Mutating a nanobody against holo-[acyl-carrier-protein] synthase

The target is holo-[acyl-carrier-protein] synthase from Actinomycetota: MPVIGVGIDVADLGRFEASLARTPGLRDRLFTPAERERPIASLAARFAAKEALAKALGAPTGMAWHDAEVVSESSGRPRFELRGTVLARASELGVVSVHLSLSHDAGIASAMVVLES

The starting nanobody, numbered sequentially like the target, is: QVQLVESGGGLVQAGGSLRLSCAASGLTDNIALLAWFRRAPGKEREFVAAIYWSSRRTYYADSVKGRFTISRDHAKNTVSLQMNSLRPEDTAVYYCAAARLTSYLRIDRAKDYRYWGQGTRVTVSA

Folding the sequences together gives this model.
Amino acid sequence: MPVIGVGIDVADLGRFEASLARTPGLRDRLFTPAERERPIASLAARFAAKEALAKALGAPTGMAWHDAEVVSESSGRPRFELRGTVLARASELGVVSVHLSLSHDAGIASAMVVLES
Amino acid sequence: QVQLVESGGGLVQAGGSLRLSCAASGLTDNIALLAWFRRAPGKEREFVAAIYWSSRRTYYADSVKGRFTISRDHAKNTVSLQMNSLRPEDTAVYYCAAARLTSYLRIDRAKDYRYWGQGTRVTVSA
Repeated sequence: MPVIGVGIDVADLGRFEASLARTPGLRDRLFTPAERERPIASLAARFAAKEALAKALGAPTGMAWHDAEVVSESSGRPRFELRGTVLARASELGVVSVHLSLSHDAGIASAMVVLES
Repeated sequence: QVQLVESGGGLVQAGGSLRLSCAASGLTDNIALLAWFRRAPGKEREFVAAIYWSSRRTYYADSVKGRFTISRDHAKNTVSLQMNSLRPEDTAVYYCAAARLTSYLRIDRAKDYRYWGQGTRVTVSA
């Protein structure tokens, strides 16, 4: 199963929080209802995850933020659930497995995405 | 709710051809793959072929490459398997299956497919 895309992104927690506070409706635009209730560090990590995913997919235009939802398994491990515009792009590339890792520390949230075919 | 119904099975002589069809209803926009698996008597389910519902990208087991062709028709909500140059070892119950694209999915792993049809029997006589 070859790797066909890799993406990484980082977000400053303070700047991210300020952006959400400064722009009413941004939280709703970036996150699905299931995602919105999480703490700021978790939301920043999810934002970084969606950015990393877009980079791994080749930064296509027209992908909707809500079409890439980050969910937690019972173990706490994060994973993507893809639909709509994002799933369509992944299928064009032949993606069969999406790997995601999130972290936050030292005022930074980070995410790494690996796509296999 | 996703429902898959297979048809087109039957008895055919070795070297012959048969076309299976899978009628899919209730597909949601998070369904990535439609696939055919088969189960020969006394054996486990084995992967035959898969197709991405939206992009038509296809995958085949080595044992059927060049003989079988998977295709899909969005207008009819169907996935088909054209089986040519059939051999007695192709005798099996053929199942249609569907999967979401999730972390750690393998195209050829039956347990990663969430939705299954009831199957259609194909018998290839010597």

Nothing here is measured in a lab: every structure and every effect is a computer prediction.

Q: Should the nanobody mutation D29→E, in CDR1, be avoided?

A: Yes, predicted binding drops. Glutamate keeps the charge and adds one carbon, but neither version docks convincingly, so no contact explains the loss. The starting nanobody remains the parent sequence, on which the next mutant is built.

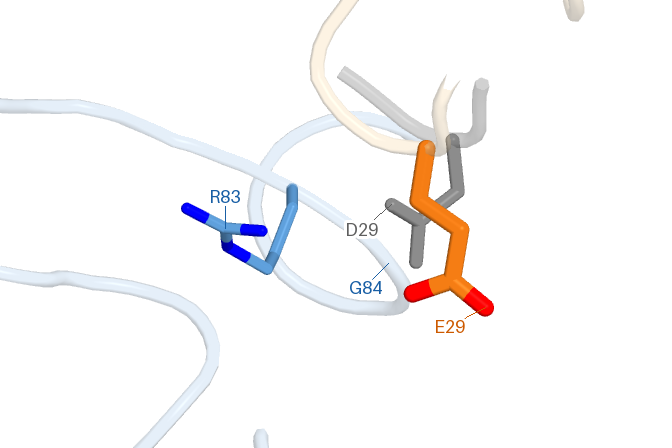
D29→E near target R83 and G84, with the old side chain gray, the new one orange and target residues blue. In every panel, a dashed line is a polar contact in that particular model; only those that persist from model to model count as bonds in the text.

Q: Is R57→Y in CDR2 with S103→I in CDR3 affinity-enhancing, affinity-reducing or neutral?

A: Affinity-reducing, by prediction. Two polar side chains become more hydrophobic, but there is still no reliable complex to interpret. Both mutations are dropped.

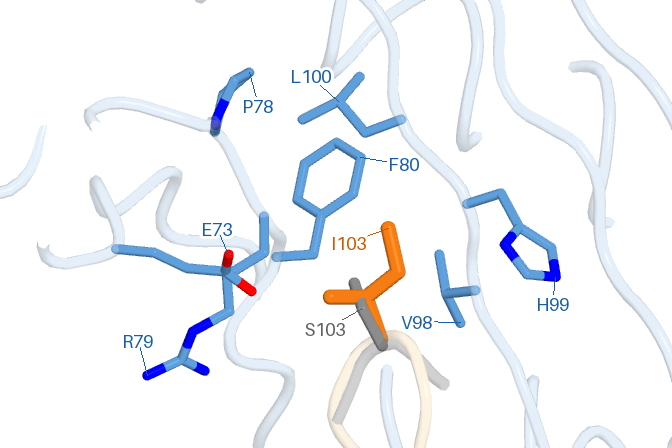
S103→I near target R79, V98 and H99.

Q: How do A32→V in CDR1 and R57→H affect the bound state?

A: It is predicted to be destabilised. Valine adds bulk and histidine gives up most of the positive charge. With placement still uncertain, the cause is unclear, and the parent sequence stands.

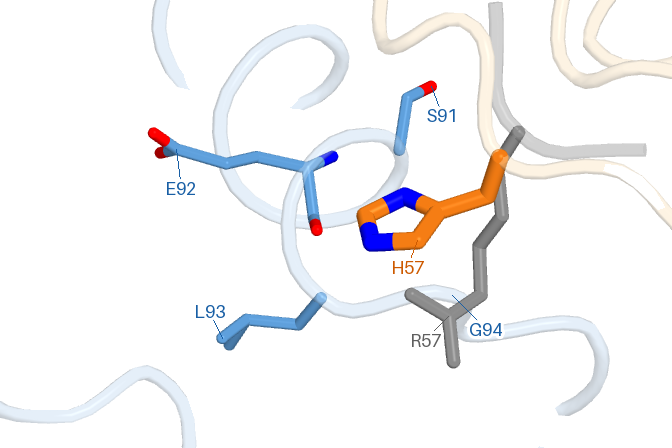
R57→H beside target residues S91 to G94.

Q: Should L105→F in CDR3 be avoided?

A: No, it boosts predicted binding. The nanobody now takes a defined position, with F105 just grazing V96 and S97 on a target strand. An aromatic ring may suit the hydrophobic valine, although so light a contact hardly explains the gain. This mutant becomes the parent sequence.

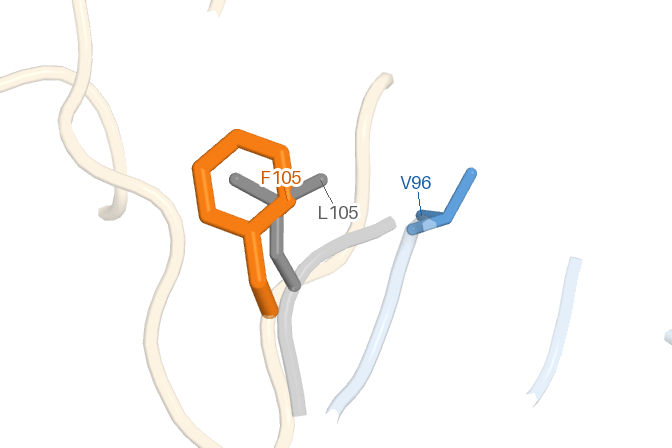
L105→F beside target V96.

Q: How would you classify the effect of L101→I, in CDR3, on affinity?

A: About neutral in the prediction. Nanobody L101 rests against target L87, V95 and V96, whereas isoleucine keeps only L87. A hydrophobic side chain reaching that helix residue may be enough at this stage. The parent sequence keeps leucine.

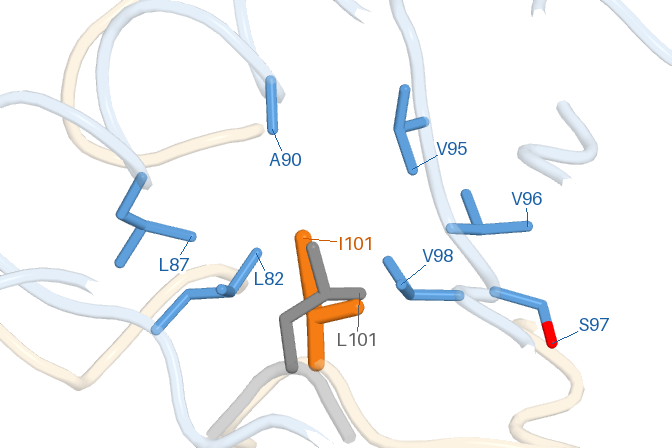
L101→I among target L87, V95, V96 and V98.

Q: What does D29→E do to the bound state now that F105 is present?

A: The modelled complex is greatly destabilised. Nanobody D29 lies against a target loop, making a salt bridge to R83 and a backbone hydrogen bond to G84, despite the like charge of target D67 nearby. With glutamate, reliable docking disappears. Since the charge is unchanged, side-chain length probably matters, and D29 stays.

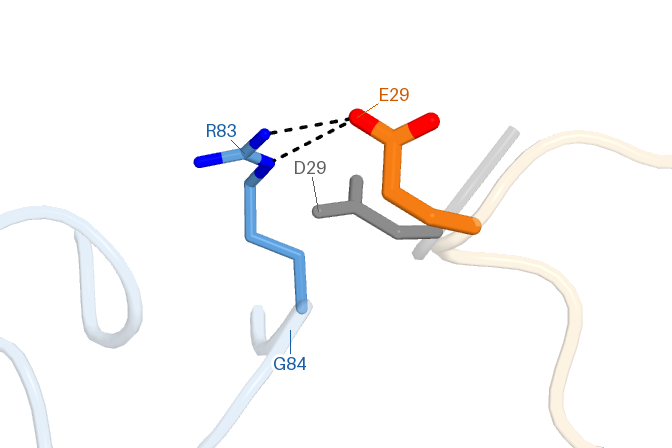
D29→E beside target R83 and G84.

Q: Is F105→V a mutation to avoid?

A: Yes, predicted binding falls sharply. Phenylalanine only brushes target V96 and S97, yet valine leaves the nanobody without a settled position. A short, branched side chain may fit this part of CDR3 poorly, though the contacts do not explain so large a loss. F105 is retained.

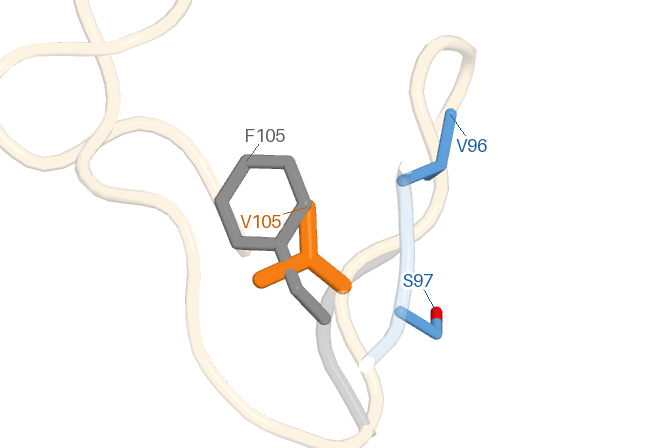
F105→V near target V96 and S97.

Q: Does S54→L in CDR2 with S103→P enhance affinity, reduce it or leave it alone?

A: The pair enhances predicted affinity. The serines give up hydrogen bonds to target S91 and the V98 backbone, respectively. Instead, L54 nestles against L87 and A88 on the target helix, and P103 against target R79.

Elsewhere, nanobody N30 gains a hydrogen bond to target E81, nanobody S55 meets target E92, and nanobody D29 no longer sits against target G84 or near D67. Leucine plausibly covers a hydrophobic patch while proline stiffens CDR3, but their contributions cannot be separated. Both enter the parent sequence.

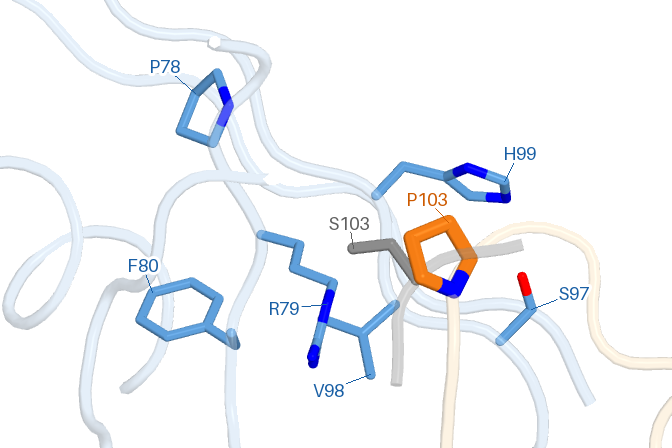
S103→P near target R79, V98 and H99.

Q: How would you characterise the impact of A32→Y on the bound state?

A: Strong destabilisation is predicted. The small alanine sits against target L87, and with tyrosine no dependable complex forms. The ring may lack room in this parent sequence, which keeps A32.

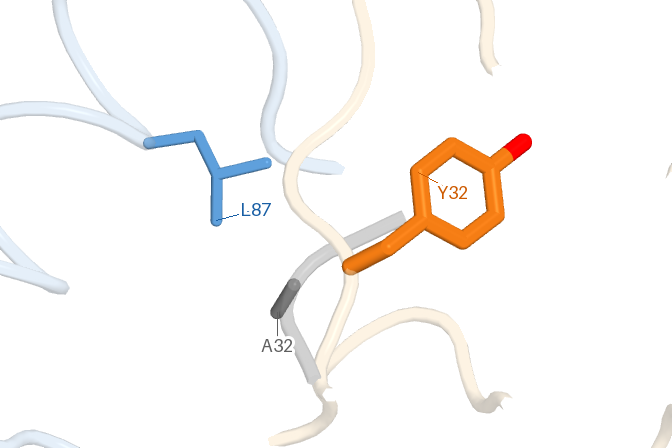
A32→Y near target L87, with the mutant laid onto the earlier design's pose.

Q: Should D29→E together with R57→K be avoided?

A: Yes, expected binding drops steeply. Nanobody D29 pairs with target R83, while nanobody R57 hydrogen-bonds to the target's E92 backbone and lies against G94. Both mutations conserve charge, yet docking becomes uncertain. D29→E is damaging alone, so lysine's share is unknown. Neither is kept.

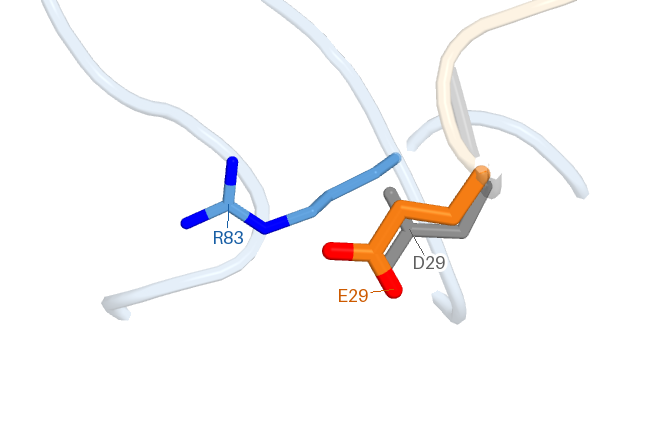
D29→E beside target R83.

Q: In terms of affinity, how would you classify D29→K with Y104→H in CDR3?

A: Strongly affinity-reducing, as computed. In the parent sequence, Y104 leans on target H99 and makes a backbone hydrogen bond to target S97. The mutant has no clear placement. Lysine would put a positive charge opposite target R83, a likely penalty, though the smaller ring at 104 may contribute. Both are discarded.

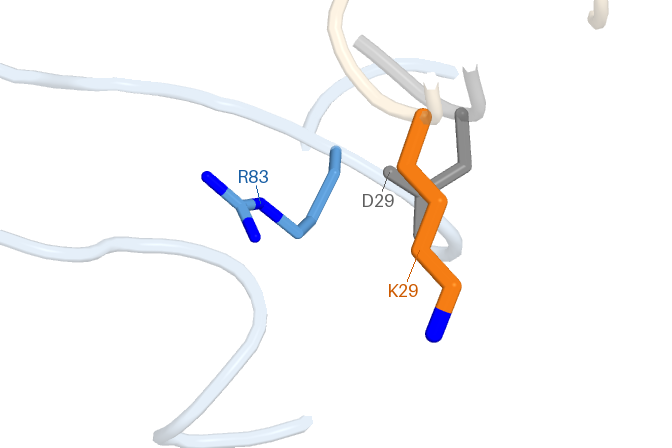
D29→K beside target R83.

Q: What happens to the bound state with T102→G in CDR3?

A: It is predicted to be stabilised. Threonine only skims target V96, S97 and V98, whereas glycine forms a backbone-to-backbone hydrogen bond with V98. The backbone bond to target S97 also passes from nanobody Y104 to F105. Removing the side chain probably lets the loop lie closer along the strand. G102 is carried forward.

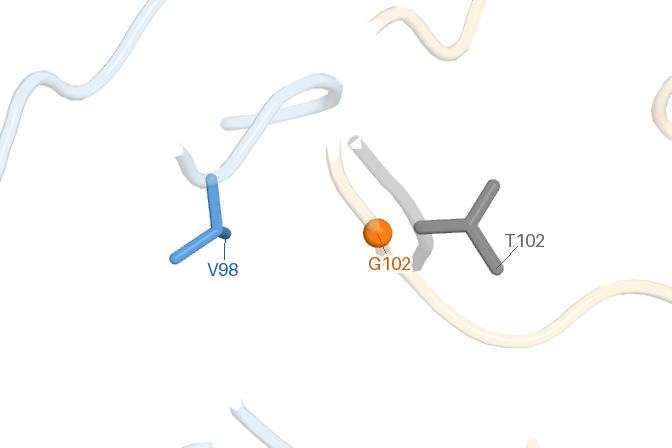
T102→G beside target V98.

Q: Should Y59→G in CDR2 be avoided?

A: Not necessarily; predicted binding is about the same. Tyrosine scarcely reaches target G94 and glycine makes no lasting contact, while nanobody R100 picks up a contact with target E81. Position 59 appears peripheral, and the parent sequence keeps Y59.

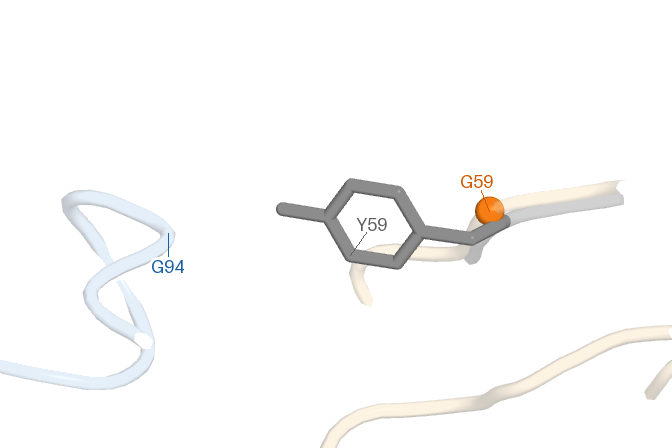
Y59→G near target G94.

Q: Is A32→Y combined with F105→K affinity-enhancing, affinity-reducing or neutral?

A: Affinity-enhancing, according to the prediction. Where alanine touches only target L87, Y32 also reaches A90, S91 and V95 and hydrogen-bonds to the backbones of those three. K105 preserves phenylalanine's contact with target V96, presumably through its long hydrocarbon stem, and the backbone bond to S97. Nanobody S55 gains a backbone bond to target S91, while nanobody Y52 lets go of target V95 and nanobody N30 of target E81.

Tyrosine alone fares badly in the earlier parent sequence, so G102, K105 or both may help accommodate it. Both mutations join the parent sequence.

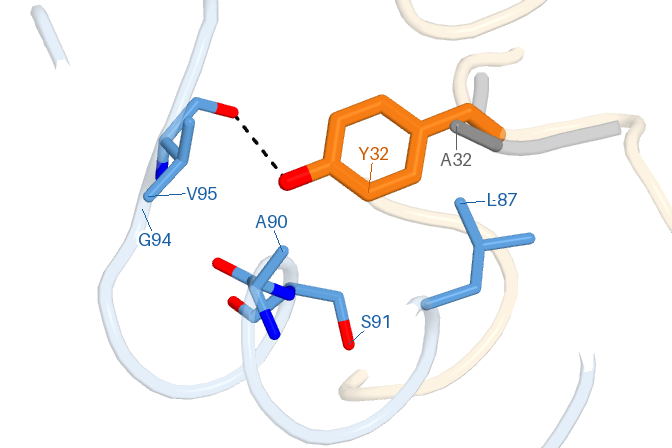
A32→Y among target L87, A90, S91 and V95.

Q: How does the bound state respond to L33→F in CDR1 with Y104→G?

A: It is greatly destabilised in the prediction. F33 reaches target V96, where leucine has no steady contact, but nanobody K105 and I107 both lose their hold on that valine. G104 trades the contact with target H99 for a backbone bond to S97. Crowding at V96 and the missing tyrosine ring may both count. Neither mutation is adopted.

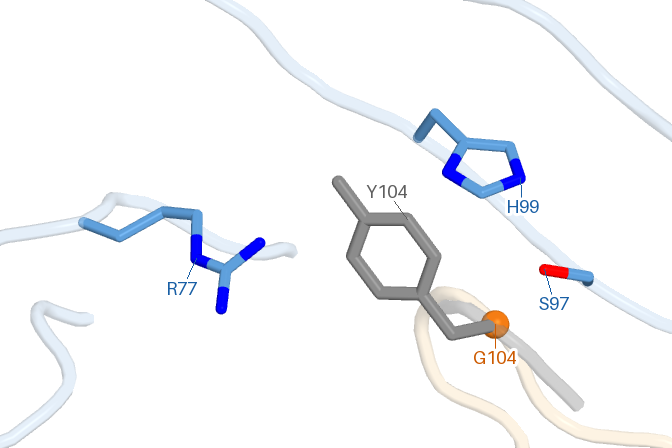
Y104→G near target R77, S97 and H99.

Q: Should Y104→Q be avoided?

A: Yes, modelled binding drops. Glutamine still touches target H99, so no lost partner explains the result. A flat aromatic ring probably fits against histidine better than a flexible amide does. Y104 stays.

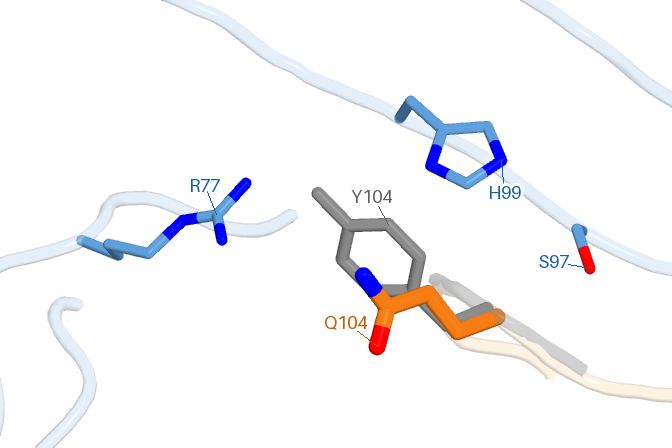
Y104→Q near target R77, S97 and H99.

Q: How would you classify the affinity effect of Y52→N in CDR2 with Y104→G?

A: A large reduction is predicted. Nanobody Y52 covers target S91 and G94 and hydrogen-bonds to the G94 backbone, while nanobody Y104 rests on target H99. Without the two rings, the nanobody has no reliable position, perhaps because two separate supports go at once. The parent sequence is unchanged.

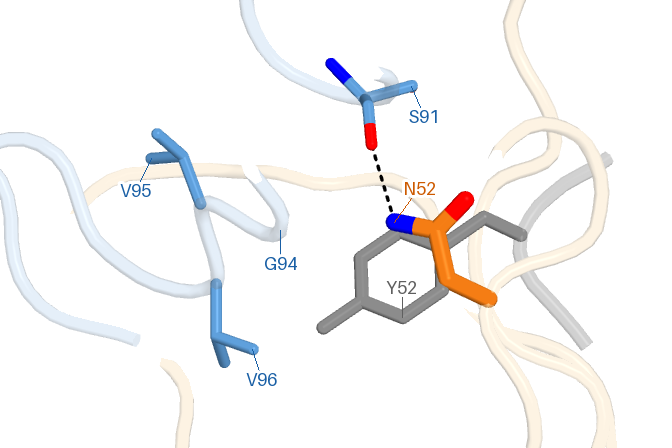
Y52→N near target S91, G94, V95 and V96.

Q: What is the impact on the bound state of Y104→G with R114→D, also in CDR3?

A: The computed complex is destabilised. G104 again exchanges target H99 for a backbone bond to S97, and nanobody K105 loses both its own S97 bond and its contact with target V96. Neither residue at 114 touches the target steadily, so glycine is the likelier cause, although the charge reversal could act indirectly. Neither is kept.

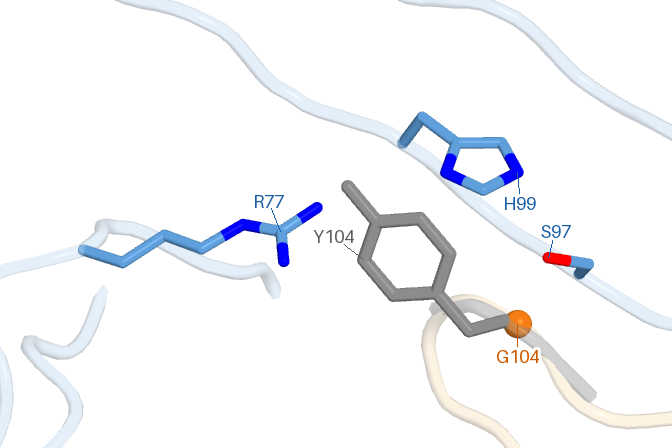
Y104→G beside target R77, S97 and H99.

The best design overall carries A32→Y, S54→L, T102→G, S103→P and L105→K. It docks confidently and is predicted to bind far better than the starting nanobody.

Its sequence is: QVQLVESGGGLVQAGGSLRLSCAASGLTDNIYLLAWFRRAPGKEREFVAAIYWLSRRTYYADSVKGRFTISRDHAKNTVSLQMNSLRPEDTAVYYCAAARLGPYKRIDRAKDYRYWGQGTRVTVSA

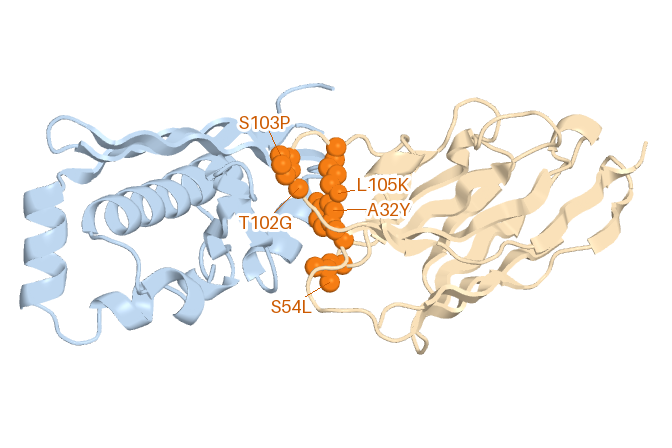
The whole final complex, with the target pale blue, the nanobody pale orange and side chains that differ from the start as orange spheres.

The predictions favor a binder that covers the target's helix and loop from L87 to V95 and follows the strand from V96 to H99. On the helix side, they favor nanobody tyrosines at 32 and 52, which combine packing with hydrogen bonds to the target backbone, a hydrophobic L54, and hydrogen bonding from S55 and R57. A short acidic side chain at 29 pairs with target R83.

Along the strand, they favor a hydrophobic residue at nanobody position 101, glycine at 102 to bond with target V98, proline at 103 against target R79, and tyrosine at 104 against target H99. Nanobody K105 and I107 cover target V96, and nanobody R106 touches target M1. Support for L54 with P103, and for Y32 with K105, comes only from the pairs.

The predictions disfavor glutamate at nanobody position 29, glutamine at 104 and valine at 105, along with combinations that reverse the charge at 29, strip the interface tyrosines or displace CDR3 from target V96. A bulky residue at 32 depends on the rest of the sequence, so it is worth reassessing after other positions change.